# Editing a minibinder against the kinase BtrW

The starting design is a helical minibinder of 71 residues, modelled against the serine/threonine-protein kinase BtrW from Clostridia.

Target sequence: MKELTVPAKTDRLDQVLEFIEDELNKTDCPAKVKMQIKVAVEEIYVNIANYAYPSRAGIATIRCQITDDPKQMVIHFIDFGTPYNPLQKEDPDITLSAERRQIGGLGILMVKKIMDHLSYRYVGRKNILTLKKNI

Starting binder sequence: QRRYRLTPELERLMRRLLRRADEFEDEQGQEEERRRRARGETEEEAIERFLRFFAFLTGDYEQLLRRIRRQ

Predicted structure:
Amino acid sequence: MKELTVPAKTDRLDQVLEFIEDELNKTDCPAKVKMQIKVAVEEIYVNIANYAYPSRAGIATIRCQITDDPKQMVIHFIDFGTPYNPLQKEDPDITLSAERRQIGGLGILMVKKIMDHLSYRYVGRKNILTLKKNI
Amino acid sequence: QRRYRLTPELERLMRRLLRRADEFEDEQGQEEERRRRARGETEEEAIERFLRFFAFLTGDYEQLLRRIRRQ
Repeated sequence: MKELTVPAKTDRLDQVLEFIEDELNKTDCPAKVKMQIKVAVEEIYVNIANYAYPSRAGIATIRCQITDDPKQMVIHFIDFGTPYNPLQKEDPDITLSAERRQIGGLGILMVKKIMDHLSYRYVGRKNILTLKKNI
Repeated sequence: QRRYRLTPELERLMRRLLRRADEFEDEQGQEEERRRRARGETEEEAIERFLRFFAFLTGDYEQLLRRIRRQ
């Protein structure tokens, strides 16, 4: 499993995307699937950079691995910021505050439609978001 | 008369996706992009290109279209 740690800043996005793409380029991953993974990674990373550390500097750690049986790209996003599950449905919030439905919800909707698996956990002061895509 | 209304958050998503779309284009698409830039792409043309790329990636843009159309 490969790992990259960066300051959680939007100007590190290209480095994060290059890290993921370099691993995908070692496979026969179709160009469309590669782009799907890149746009999902961009959405998640930009949210960490903008929102994980509202009043302080922090880091983001990205881990990735190509698995076998099935062949998948597995990506973990790790930050030490404020606990936040981006996968939560807003069903209760819809009934109380429909005008609060956000475009960020649309970005995460895109990620949900693209990826084969998404999961979130908060452990040891870490937000850990896991993405999996068959390649 | 505008067919679409975009929030600032949707505009930012659109700009990010259109940048990725430009990277994805083959030679024909890159030539088409150069011609669009030369004549000046309208907001509606950019939105329609965004919707096509969103549909390409996800297989479904009806939800997005409903959110951005004016009531």

The binder's first helix pairs its arginines with target E42 and E43. Nonpolar side chains from helices 1, 3 and 4 cover target M35, V39, L106 and M110, while an aspartate in a binder loop meets target K113.

Every structure here, like every gain, loss or neutral effect, is a computational estimate and not a measurement. Each variant is made from the best design so far, called the parent, and its edits are carried forward only if it replaces that parent.

## 1. L57M and T58I

What happens when L57M and T58I alter neighbours in helix 3? Binder L57 touches target Q36 and V39, with a backbone hydrogen bond to Q36, and binder T58 rests against target M110 and K113.

The pair is predicted to diminish binding. Binder M57 trades target V39 for M35, while I58 keeps the threonine's partners. Binder F53 also loses target M35, and binder D60 its salt bridge to target K113, suggesting that the new shapes disturb the surrounding fit.

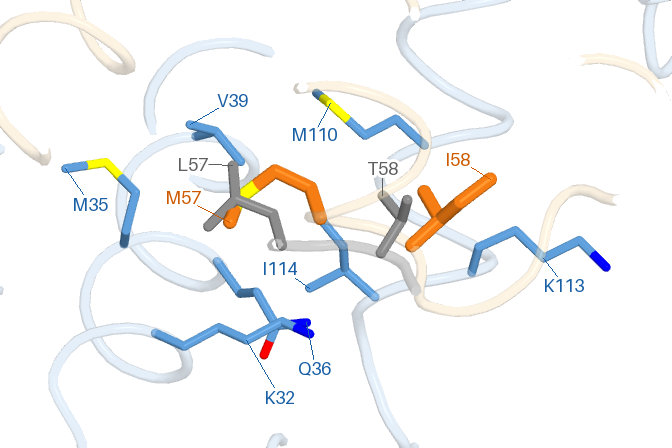
L57M and T58I near target M35, Q36, V39, M110 and K113, with old side chains gray, new ones orange and target residues blue. Here and below, any dashes link polar atoms that lie close in one sampled model; the description keeps to bonds found in a majority of the models.

## 2. E9N

How does E9N, which removes a charge from helix 1, affect the design? The glutamate lies against target I103.

This edit is predicted to boost binding, and the variant becomes the parent. N9 has no stable partner in this model. Further along, binder E23 gains contact with target M35, although it and binder E27 also approach the like-charged target E21. These mixed changes do not clearly explain the gain.

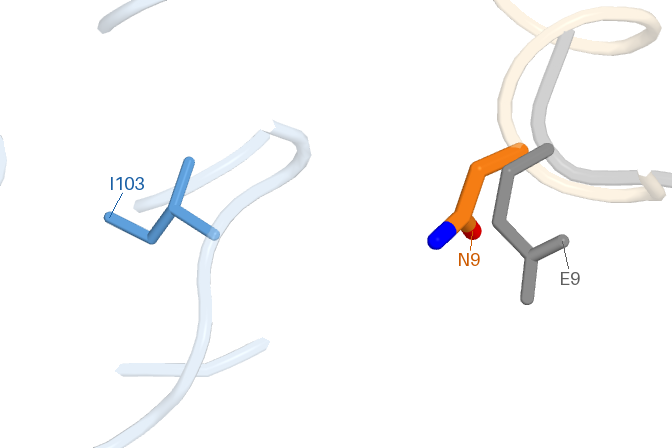
E9N beside target I103.

## 3. Q63L and L64A

What if Q63L and L64A move a leucine one place back in helix 4? Binder Q63 only grazes target L109, while binder L64 sits against target L106.

The move is predicted to boost binding, so both edits enter the parent. L63 lies against target L106, L109 and K113, and A64 keeps only a faint contact with L106. Leucine at position 63 may be better placed to cover this largely nonpolar patch, though neither edit is tested alone.

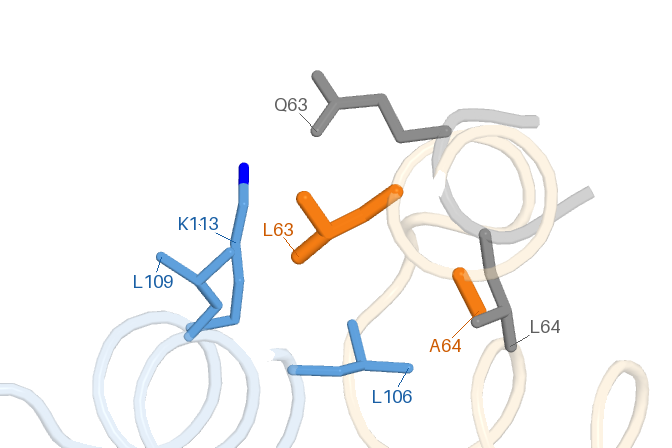
Q63L and L64A with target L106, L109 and K113.

## 4. N9E

What does N9E, a return to the original residue, do in this background? In the current parent, binder N9 touches target Q102.

Predicted binding stays about the same, and N9 is retained. The restored glutamate merely brushes target I103 and G104. Asparagine's earlier advantage therefore seems to depend on the rest of the design.

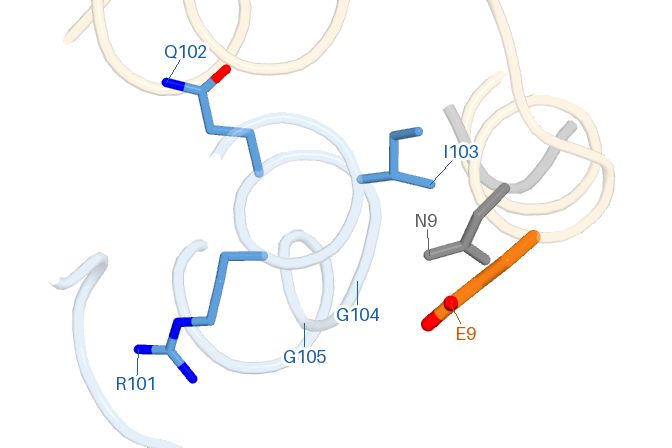
N9E beside the target stretch from R101 to G105.

## 5. E33A

Does E33A in helix 2 make a difference? This glutamate has no lasting contact with the target.

The edit is predicted to leave binding essentially unchanged, and the parent stands. Alanine finds no partner either, as expected for a position away from the interface.

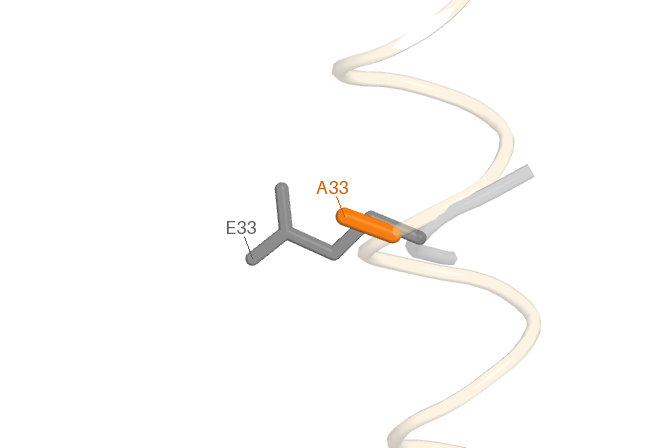
E33A, with no target residue near enough to draw.

## 6. F24Q and L57E

How does the interface respond to the polar edits F24Q and L57E? Binder F24, in helix 1, covers target A31, K32 and M35, while binder L57 meets target M35, Q36 and V39.

Together they are predicted to diminish binding sharply. The variant cannot be placed reliably on the target, so its contacts are unknown. Loss of nonpolar cover around target M35 is a likely cause, and burying an unpaired glutamate could add to the cost.

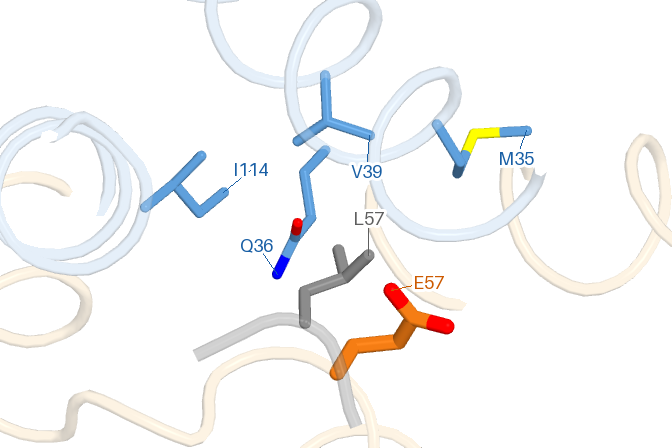
L57E overlaid on the parent's pose, near target M35, Q36, V39 and I114.

## 7. E23L and D60T

What follows when E23L and D60T remove two acidic side chains? Binder E23, in helix 1, forms a salt bridge with target K38, touches M35 and lies near E21. Binder D60, in the loop before helix 4, pairs with target K113.

The variant is predicted to diminish binding greatly, and no dependable bound arrangement emerges. Neither replacement can balance a lysine's charge, which may explain the loss, but their shares cannot be separated.

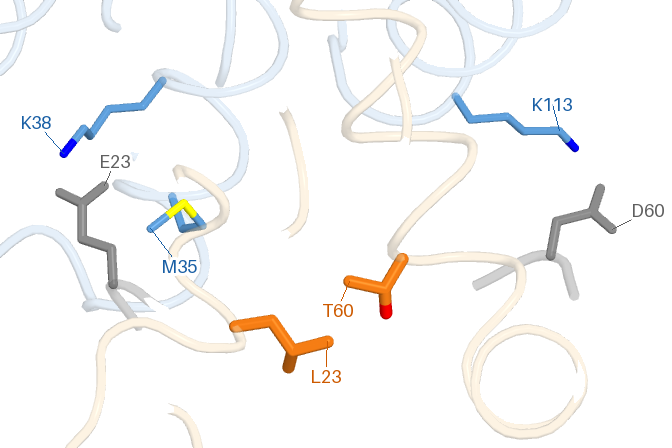
E23L and D60T superimposed on the parent's pose, with target M35, K38 and K113.

## 8. I47Y

What is the effect of I47Y in helix 3? The isoleucine makes no consistent contact with the target.

Tyrosine here is predicted to diminish binding. It also stays clear of the target, yet the binder shifts: its L10 leaves target L106, and its L63 leaves target L109 and K113. The larger ring may act indirectly, by changing how the binder's own helices fit together.

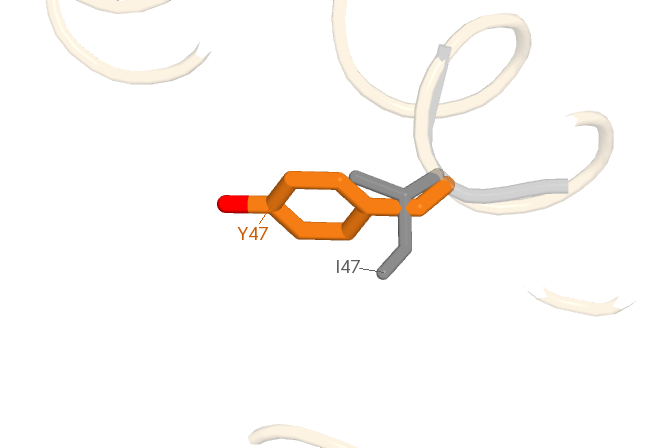
I47Y, with no target residue within drawing range.

## 9. L17M and L57H

How do L17M and L57H compare with the leucines they replace? Binder L17, in helix 1, touches target M110, and binder L57 sits among target M35, Q36 and V39.

These edits are predicted to diminish binding severely, leaving the binder's placement uncertain. Histidine's polar ring may be a poor match for the leucine site at position 57, although M17 could also contribute.

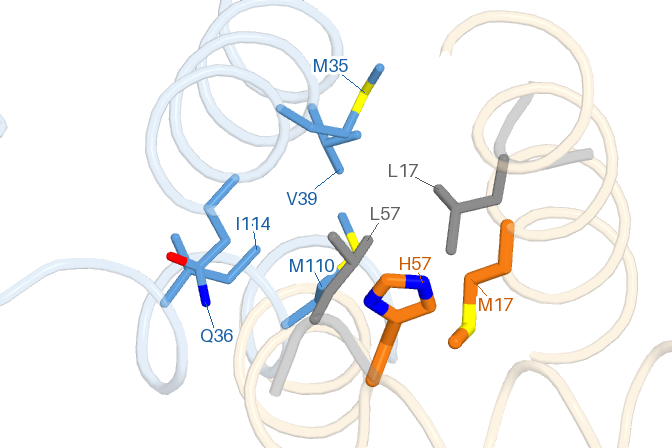
L57H and L17M laid over the parent's pose, near target M35, Q36, V39 and M110.

## 10. F24Q

What does F24Q do by itself? The parent's phenyl ring lies across target A31, K32 and M35.

Even alone, it is predicted to diminish binding sharply, with no trustworthy model of the complex. The edit is thus enough for a large loss without L57E, though this does not show that L57E is harmless. Glutamine probably cannot replace the ring's broad nonpolar face.

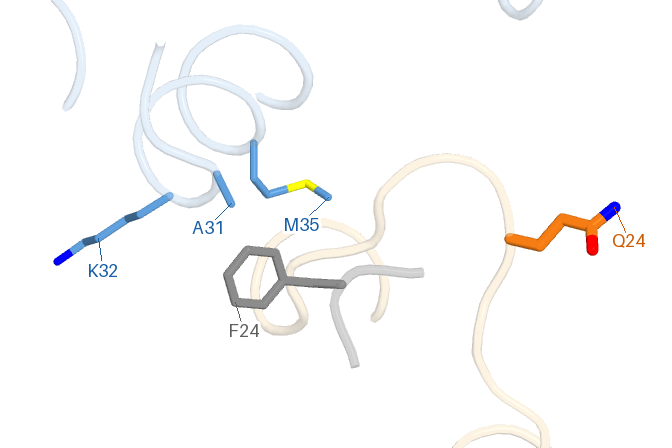
F24Q overlaid on the parent's pose, with target A31, K32 and M35.

## 11. F54W and D60E

What comes of F54W and D60E, which enlarge side chains while keeping similar chemistry? Binder F54, in helix 3, contacts target L106 and M110. Binder D60 lies against target K113 in a salt bridge.

The combination is predicted to diminish binding. W54 adds target L109 to its contacts, but E60 hardly reaches K113, and binder L63 loses that lysine too. Disruption around target K113 plausibly outweighs the added contact, and keeping the negative charge does not guarantee the salt bridge.

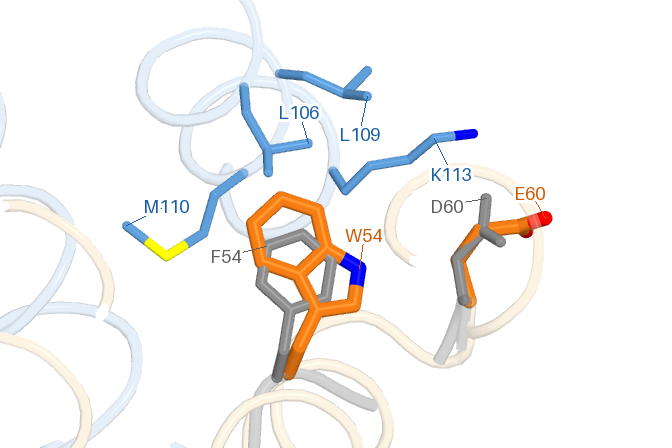
F54W and D60E with target L106, L109, M110 and K113.

## 12. R16Y and R20Q

How does helix 1 fare with R16Y and R20Q? Binder R16 forms a salt bridge with target E43 and touches E42 and V46. Binder R20 pairs with target E42 and lies along M35 and V39, near the like-charged K38.

The edits are predicted to diminish binding greatly. In a shifted pose, Y16 meets target V39 and E42, and Q20 retains only M35. Binder L13 gains target M110, but binder E23 loses its bridge to target K38, and binder L57 its packing against target Q36. Removing the positive partners of the target's glutamates probably unsettles the wider interface.

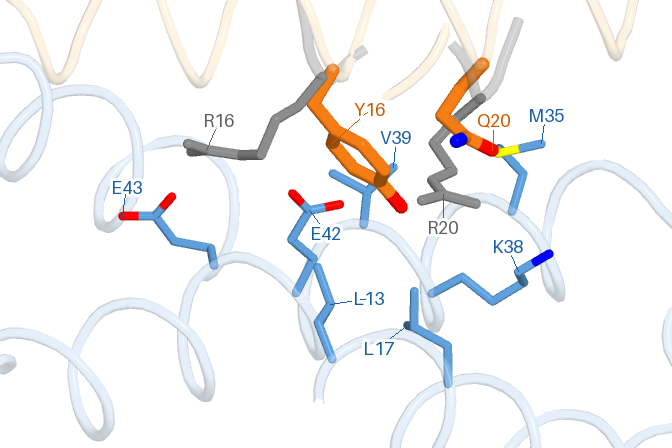
R16Y and R20Q near target M35, K38, V39, E42 and E43.

## 13. N9Y and L57W

What happens when N9Y and L57W introduce aromatic rings? Binder N9 touches target Q102, and binder L57 contacts target M35, Q36 and V39.

This variant is predicted to diminish binding severely, and its bound position cannot be established. Tryptophan may be too bulky for a site that suits leucine's shape. That fits the other variants at position 57, although each carries a second edit, as this one does.

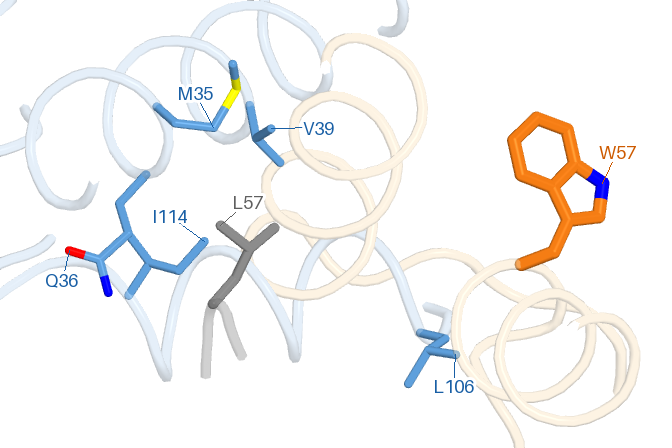
L57W superimposed on the parent's pose, near target M35, Q36, V39, L106 and I114.

## 14. R20M and R67G

What changes with R20M and R67G? Binder R20 combines a salt bridge to target E42 with packing against M35 and V39. Binder R67, in helix 4, only skims target G105, L106 and L109.

The pair is predicted to diminish binding. M20 touches target M35, K38 and V39, binder R19 takes up the bridge to target E42, and G67 just grazes target L106. Binder L10 and R16 lose target L106 and V46, respectively. Methionine seems to replace only arginine's packing role, while glycine may loosen helix 4.

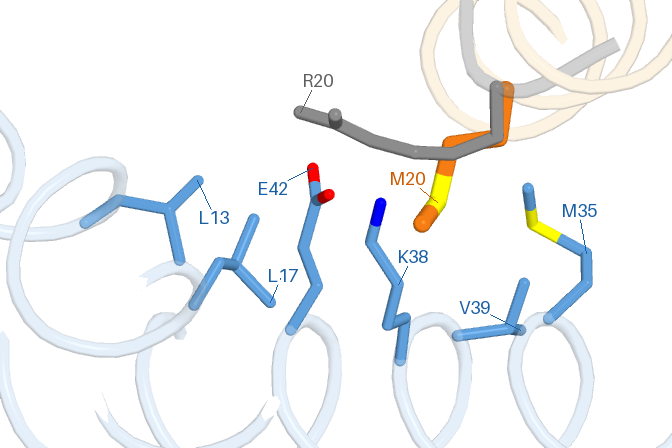
R20M with target M35, K38, V39 and E42.

## 15. L13F and F56L

What if L13F and F56L swap residue types between helices 1 and 3? Binder L13 touches target L106 and G107. Binder F56 rests on target K32 and makes a backbone hydrogen bond to it.

The swap is predicted to be roughly neutral for binding and is not kept. F13 additionally reaches target E43 and M110, while L56 keeps the hydrogen bond but loses the packing. Binder R20 no longer lies close to target K38. Gains and losses may cancel, or both edits may matter little.

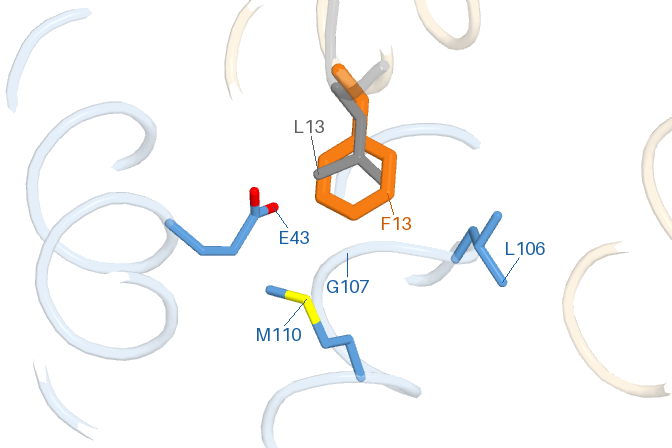
L13F with target E43, L106, G107 and M110.

## 16. E23M and F24L

How do the adjacent edits E23M and F24L play out? Binder E23 pairs with target K38 and touches M35, while binder F24 covers target A31, K32 and M35.

They are predicted to diminish binding greatly, and no reliable pose is found. Both replacements are nonpolar, so hydrophobicity alone appears insufficient here. The missing charge, the missing ring or both could be responsible.

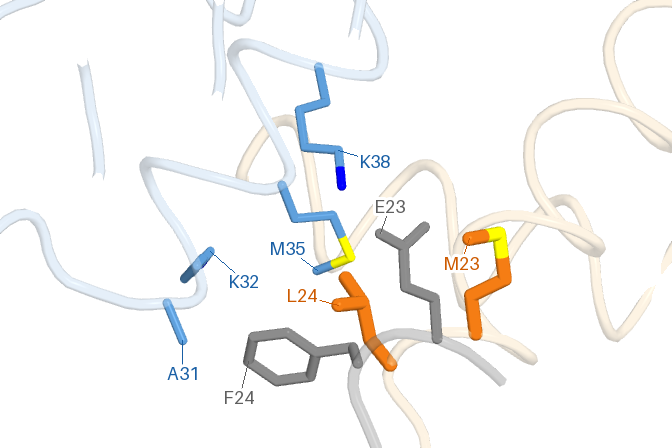
F24L and E23M laid over the parent's pose, with target A31, K32, M35 and K38.

## 17. R16V and F53M

What results from R16V and F53M? Binder R16 bridges to target E43 and lies along E42 and V46. Binder F53, in helix 3, touches target M35.

The variant is predicted to diminish binding sharply. V16 keeps only target E42, and M53 still meets M35. As the pose shifts, binder R12 pairs with target E43, and binder L13 and L63 gain target M110 and I94, respectively. However, binder L10 and F54 leave target L106, and binder L57 no longer packs against target Q36. The shift in both variants lacking R16 suggests that this arginine helps position helix 1, though neither isolates it.

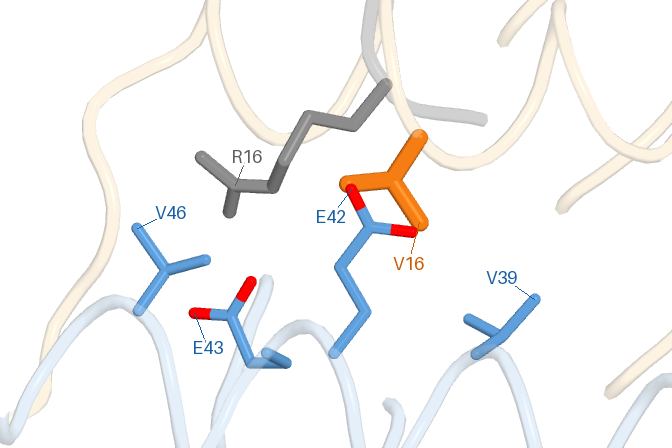
R16V with target V39, E42, E43 and V46.

## The resulting design

The best design is variant 3, which carries E9N, Q63L and L64A. Together these edits are predicted to boost binding greatly over the start, and the interface is modelled with confidence.

Final binder sequence: QRRYRLTPNLERLMRRLLRRADEFEDEQGQEEERRRRARGETEEEAIERFLRFFAFLTGDYELALRRIRRQ

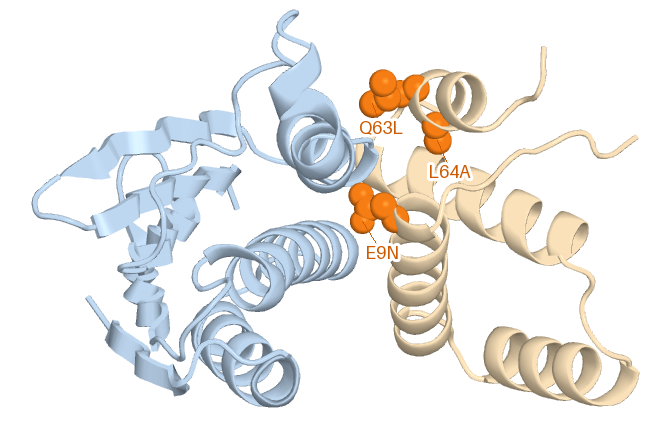
The final complex, with the target pale blue, the binder pale orange and side chains that differ from the start as orange spheres.

## What does BtrW want from a binder?

The predictions favor well-fitted nonpolar side chains on two patches. Around target M35 and V39, these are binder F24 and L57, supported by F53, with the most direct evidence for F24. Around target L106, L109 and M110, they are binder L10, L13, L17, F54 and L63, alongside T58, with L63 favored in combination with alanine at position 64.

They also favor complementary charges beside those patches: binder R16 and R20 for target E43 and E42, and binder E23 and D60 for target K38 and K113. This evidence comes from paired edits, so individual contributions remain uncertain.

The models tolerate asparagine or glutamate at binder position 9 in the final background, as well as E33A and the L13F and F56L pair. They argue against glutamine at position 24, trading L57 for polar, bulky or differently shaped residues, and giving up salt bridges for more nonpolar surface. Added bulk away from the interface also calls for care, since I47Y is predicted to diminish binding without any steady contact of its own.